The target is a bacterial cupin domain-containing protein: MTDKGPEPFVTDIEDATLGNTAFRDTLWTGKYLQLTVMSIPPGGVVGGEIHDDHDQFIRIESGKAQVVMGPAKDDITFDETVGDDWIALIPAGKFHNIINIGDEDLKLYSLYGPPEHKPGTRHETFADACADPQETDMV

Starting antibody Fv, numbered sequentially along each chain: VH: QVQLQESGAGLVKPSETLSLTCGVAGGSIKYKFWSWIRQPPGKGLEWIGEIFRREHTAYNPSLKSRVTISVDTSKSQFSLKLSSVTAADTAVYYCARRDIESPYAFLFDYWGQGTLVTVSS VL: DIQMTQSPSILSASVGDRVTITCRASQSIYNALAWYQQKPGKAPTLVIYDASTLLSGVPSRFSGTESGTEFTLTISSLQPDDFATYYCQQAEEAPFTFGQGTKLEIK

Every structure and every effect on binding described here is computed rather than measured.

## Mutant 1

Should heavy-chain Arg53Leu and Phe106Tyr be made, predicted recognition of the target will improve greatly. Position 53 trades a salt bridge with target Asp79 for packing against Gln66. Tyr106 leaves target Pro41 but stays on Gly44 and Phe126, adding a hydrogen bond to the Val45 backbone. Either substitution could drive the gain. Both enter the current lead, the basis for each new mutant until one surpasses it.

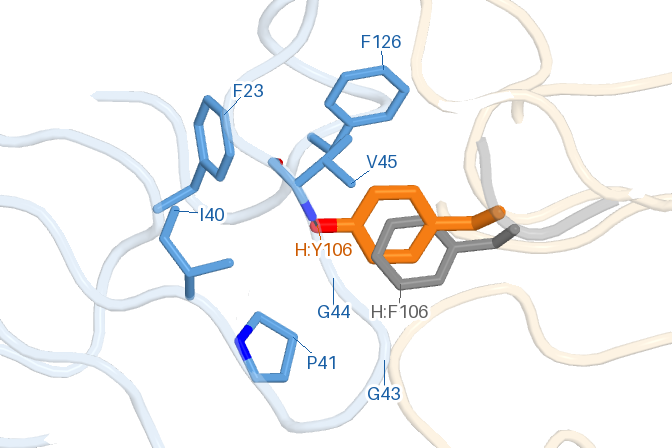
Heavy-chain Phe106Tyr, with the old side chain gray, the new one orange, and target residues including Gly44, Val45 and Phe126 blue. Throughout, dashed lines are the polar contacts of just the one model drawn; only those that persist from model to model count as bonds in the text.

## Mutant 2

Heavy-chain Ala105Met with light-chain Ile29Leu appears highly detrimental to predicted binding. Ala105 rests on target Phe126, while methionine also reaches Gly44 and Val45. Light-chain residue 29 only grazes target Thr125 either way. Methionine may crowd the surface that heavy-chain Tyr106 uses, but the contacts alone do not explain the loss.

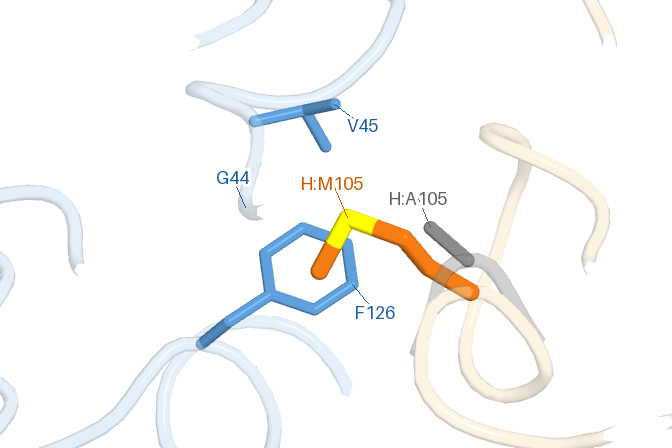
Heavy-chain Ala105Met beside target Gly44, Val45 and Phe126.

## Mutant 3

According to the prediction, heavy-chain Tyr31Trp and Glu50Arg with light-chain Tyr30Phe make the antibody far worse at holding the target. The two tyrosines normally hydrogen-bond to target Asp79 and Glu124, respectively, and Glu50 skims target Gly43. The mutant cannot be placed reliably, so the missing hydroxyls and reversed charge are only possible causes.

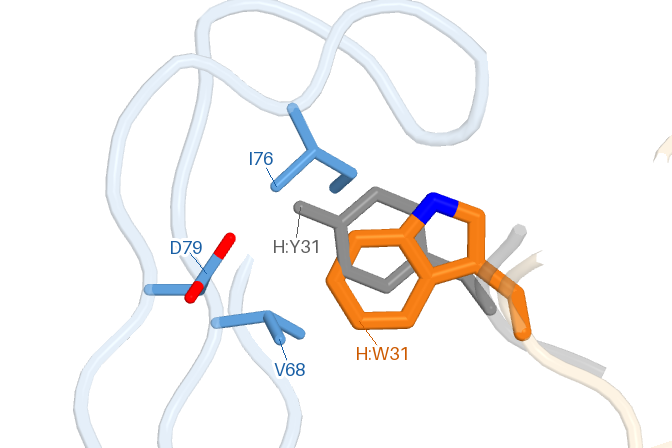
Heavy-chain Tyr31Trp with target Val68, Ile76 and Asp79.

## Mutant 4

Should heavy-chain His56Tyr be made, recognition is expected to deteriorate. Tyrosine keeps histidine's contact with target Ile101 and adds a hydrogen bond to the Gly43 backbone. However, heavy-chain Tyr106 and light-chain Ala94 lose their bonds to the backbone of target Val45 and Pro42, suggesting a disturbed fit along this loop.

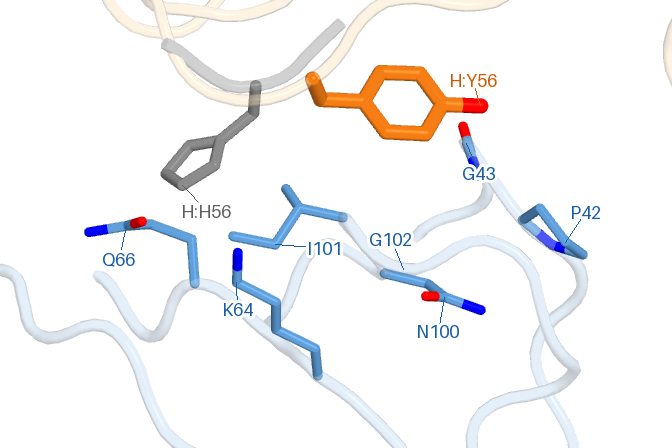
Heavy-chain His56Tyr near target Gly43 and Ile101.

## Mutant 5

Combining heavy-chain Tyr31His and Pro103Phe with light-chain Asn31Tyr appears very harmful to modelled binding. Histidine preserves tyrosine's contacts, and residue 103 moves from target Cys130 to Val139. Light-chain Asn31 hydrogen-bonds to target Thr125 and Asp128, whereas its bulkier replacement scarcely engages the surface, a plausible part of the loss.

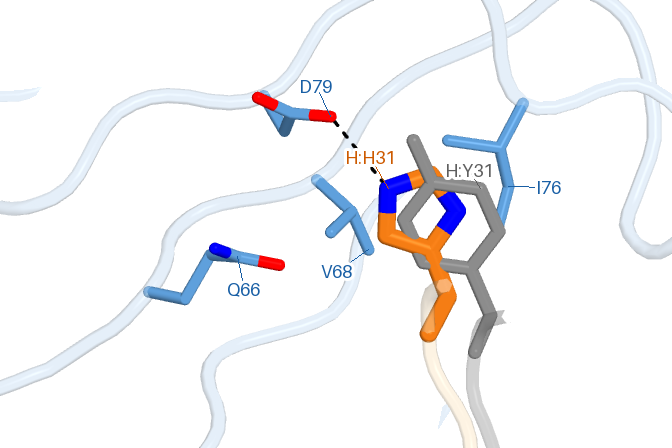
Heavy-chain Tyr31His beside target Val68, Ile76 and Asp79.

## Mutant 6

The prediction is that heavy-chain Tyr31Lys, Glu101Trp and Ser102Ile leave the antibody much worse at holding the target. Lys31 forms a salt bridge with target Asp79 but gives up Val68. Trp101 forfeits the salt bridge to target Lys73, although it and Ile102 touch more residues than their predecessors. Broader contact need not mean a better fit.

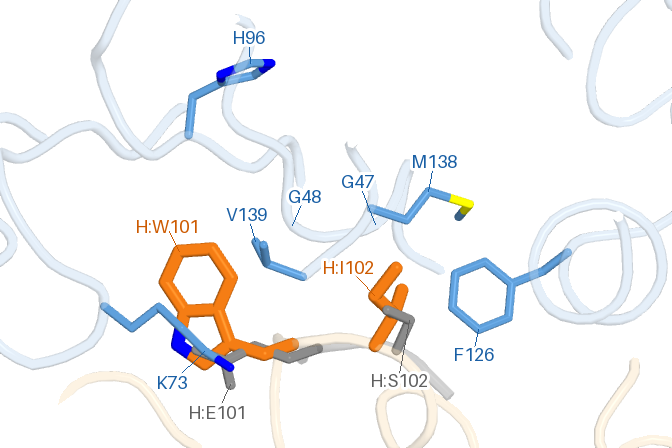
Heavy-chain Glu101Trp and Ser102Ile among target Lys73, Phe126, Met138 and Val139.

## Mutant 7

Should light-chain Tyr30Leu be made, computed recognition will deteriorate. Leucine still lies against target Glu124 and Thr125 but cannot hydrogen-bond to Glu124, and light-chain Asn31 loses its packing on target Ala127. Nonpolar contact alone seems a poor replacement for tyrosine here.

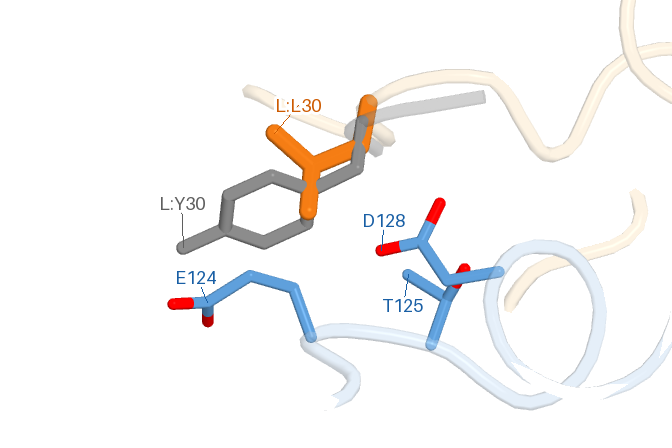
Light-chain Tyr30Leu beside target Glu124 and Thr125.

## Mutant 8

Light-chain Phe96Ile appears severely detrimental to predicted binding. Phenylalanine sits against target Gly43, and no dependable arrangement emerges for the mutant. Glycine leaves its backbone exposed, which a flat ring may cover better than a branched side chain. The ring could also support neighboring antibody loops.

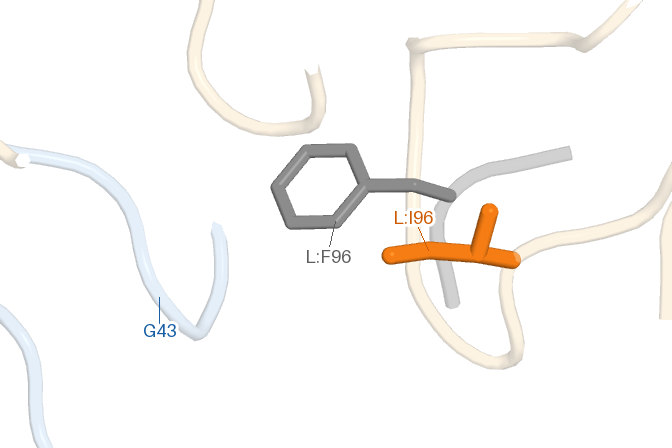
Light-chain Phe96Ile with target Gly43.

## Mutant 9

According to the prediction, heavy-chain Tyr106Asn with light-chain Ile29Leu greatly weakens the antibody's hold. Tyr106 covers target Gly44 and Phe126 and bonds to Val45, while Ile29 hardly meets the target. Losing the ring is a likely cause, but the mutant's placement is uncertain and neither substitution is tested alone.

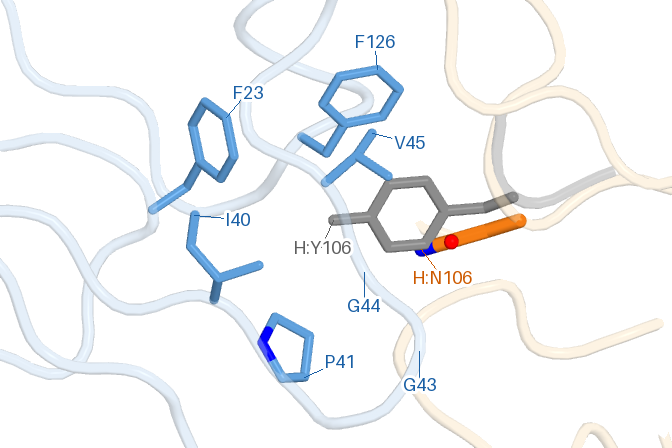
Heavy-chain Tyr106Asn with target Gly44, Val45 and Phe126.

## Mutant 10

Should light-chain Glu92Leu be made, recognition is predicted to improve. Glutamate merely brushes target Pro41 and Thr125, whereas leucine settles against Thr125. A nonpolar side chain probably suits threonine's methyl group and avoids partly burying a charge. Leu92 joins the current lead.

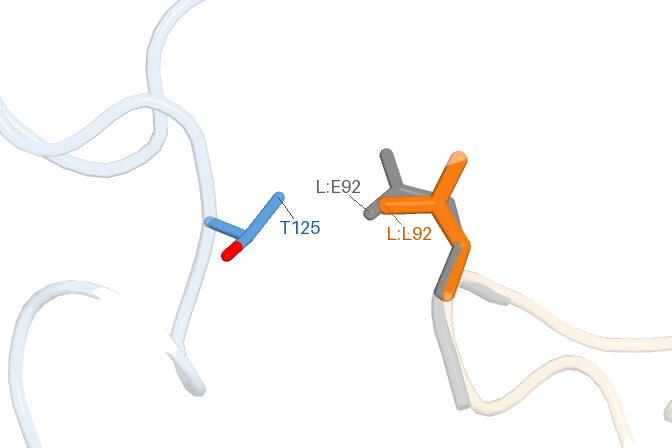
Light-chain Glu92Leu beside target Thr125.

## Mutant 11

Heavy-chain Ala58Phe appears inconsequential for computed binding. Alanine has no lasting contact, while phenylalanine reaches target Pro42, Gly43 and Ile101. Lost hydrogen bonds, from heavy-chain His56 to target Gln66 and light-chain Ala94 to target Pro42, may cancel that gain. The current lead stands.

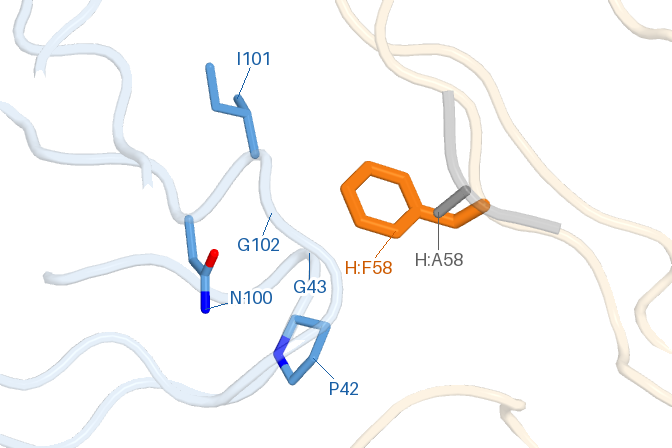
Heavy-chain Ala58Phe near target Pro42, Gly43 and Ile101.

## Mutant 12

As modelled, heavy-chain Tyr31Met and Glu101Gln make the antibody worse at holding the target. Met31 retains target Val68 and Ile76 but loses the hydrogen bond to Asp79. Gln101 exchanges the salt bridge with target Lys73 for contact with Phe95. Either polar loss could matter.

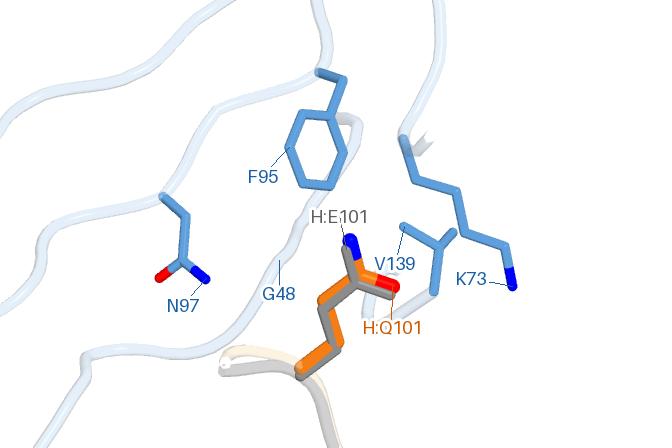
Heavy-chain Glu101Gln near target Lys73 and Phe95.

## Mutant 13

Should heavy-chain Ala58Phe and Glu101Phe be made with light-chain Ala94Leu, predicted recognition will improve. Phe58 again covers target Pro42, Gly43 and Ile101, while Leu94 loses the backbone bond to target Pro42. Phe101 replaces a salt bridge with packing against target Lys73 and Phe95, and heavy-chain Ser102 gains hydrogen bonds to target Gly47.

A ring plausibly suits lysine's hydrocarbon stretch and the nearby aromatic. Since Ala58Phe alone is neutral, the gain seems to need at least one companion substitution. All three enter the current lead.

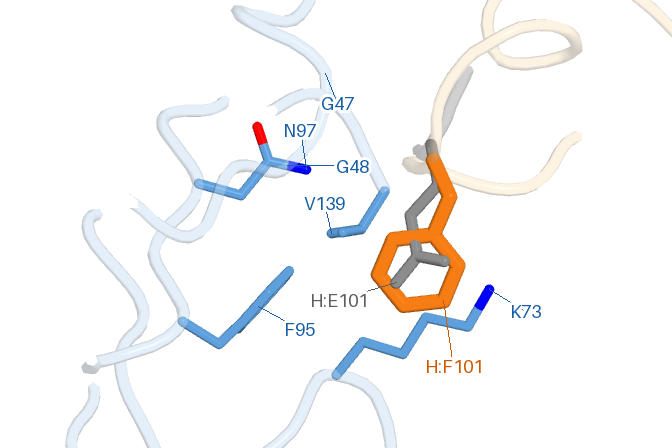
Heavy-chain Glu101Phe near target Gly47, Lys73 and Phe95.

## Mutant 14

Heavy-chain Arg54Ser appears to matter little for predicted binding. Neither side chain touches the target consistently, which probably explains the result. The current lead keeps arginine.

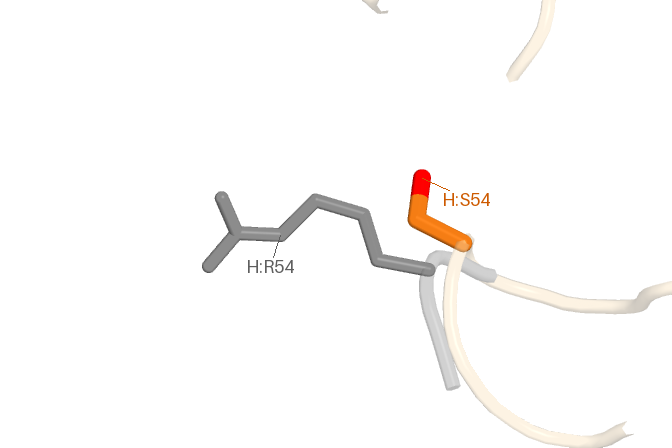
Heavy-chain Arg54Ser, with no target residue close enough to draw.

## Mutant 15

According to the prediction, heavy-chain Ser102Gly and Tyr106Trp leave the antibody's hold about the same. Gly102 swaps serine's contacts for a backbone bond to target Val139. Trp106 loses the bond to target Val45 but spreads onto Pro41 and Gly43. These trades may balance, and neither is kept.

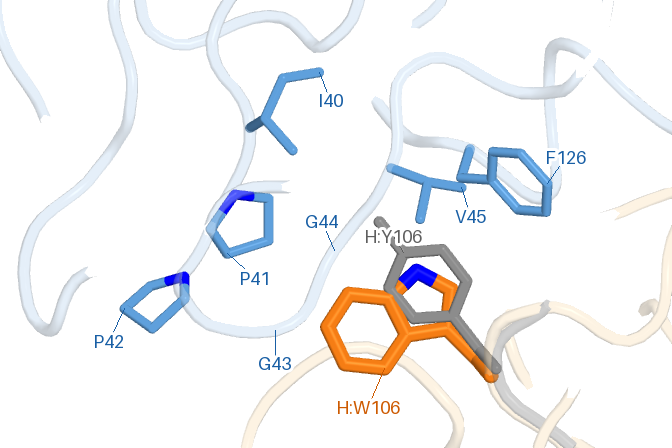
Heavy-chain Tyr106Trp among target Pro41, Gly43, Gly44 and Phe126.

## Mutant 16

Should heavy-chain Phe58Asp and Pro103Arg be made, modelled recognition will deteriorate sharply. Asp58 abandons the ring's packing and brings a negative charge near target Asp103, probably causing repulsion. Arg103 stays on target Cys130 and bonds to its backbone, but heavy-chain Ser102 loses target Gly47 and Phe126. Both substitutions may contribute.

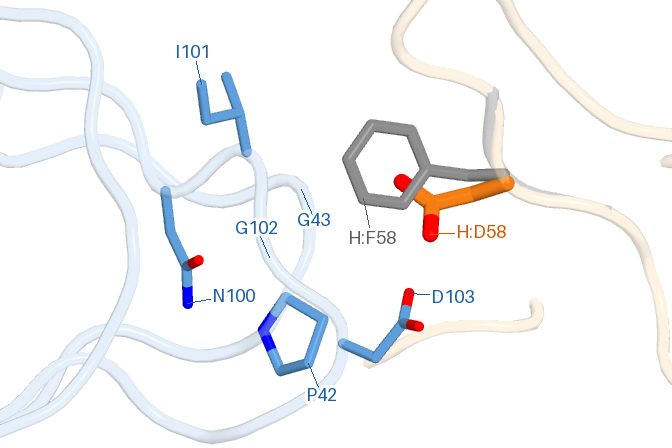
Heavy-chain Phe58Asp near target Pro42, Ile101 and Asp103.

## What the predictions favor

The best design carries heavy-chain Arg53Leu, Ala58Phe, Glu101Phe and Phe106Tyr with light-chain Glu92Leu and Ala94Leu, and is predicted to bind far better than the start.

Its sequence: VH: QVQLQESGAGLVKPSETLSLTCGVAGGSIKYKFWSWIRQPPGKGLEWIGEIFLREHTFYNPSLKSRVTISVDTSKSQFSLKLSSVTAADTAVYYCARRDIFSPYAYLFDYWGQGTLVTVSS VL: DIQMTQSPSILSASVGDRVTITCRASQSIYNALAWYQQKPGKAPTLVIYDASTLLSGVPSRFSGTESGTEFTLTISSLQPDDFATYYCQQALELPFTFGQGTKLEIK

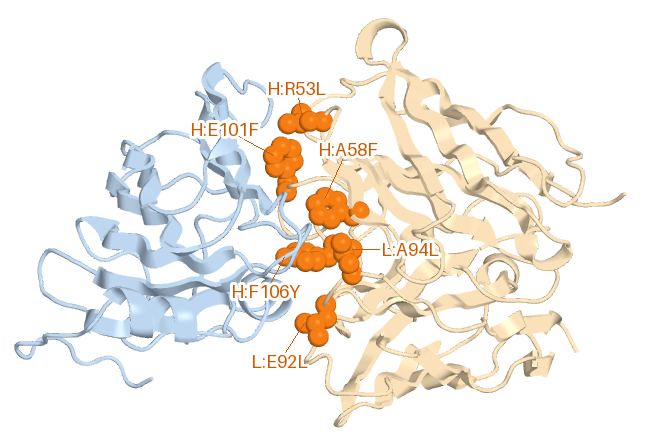
The final complex, with the target pale blue, the antibody pale orange and the substituted side chains as orange spheres.

The predictions favor aromatic rings against the target loop from Pro41 to Val45: tyrosine or perhaps tryptophan at heavy-chain 106, and phenylalanine at light-chain 96. Leucine suits light-chain 92, beside target Thr125. Heavy-chain Leu53, Phe58 and Phe101 and light-chain Leu94 are supported only in combination.

The preferred designs also keep hydrogen-bonding side chains: heavy-chain Tyr31 at target Asp79, and light-chain Tyr30 and Asn31 along target residues 124 to 128. Heavy-chain Phe33, Phe52 and Ile100 pack around target Ile99, though alternatives there are untested.

The predictions argue against removing the rings at light-chain 30 and 96 or putting tyrosine at heavy-chain 56. Less certainly, they disfavor a small polar residue at heavy-chain 106, bulk at 105 and negative charge at 58. Added contact is best weighed against the hydrogen bonds and packing it displaces.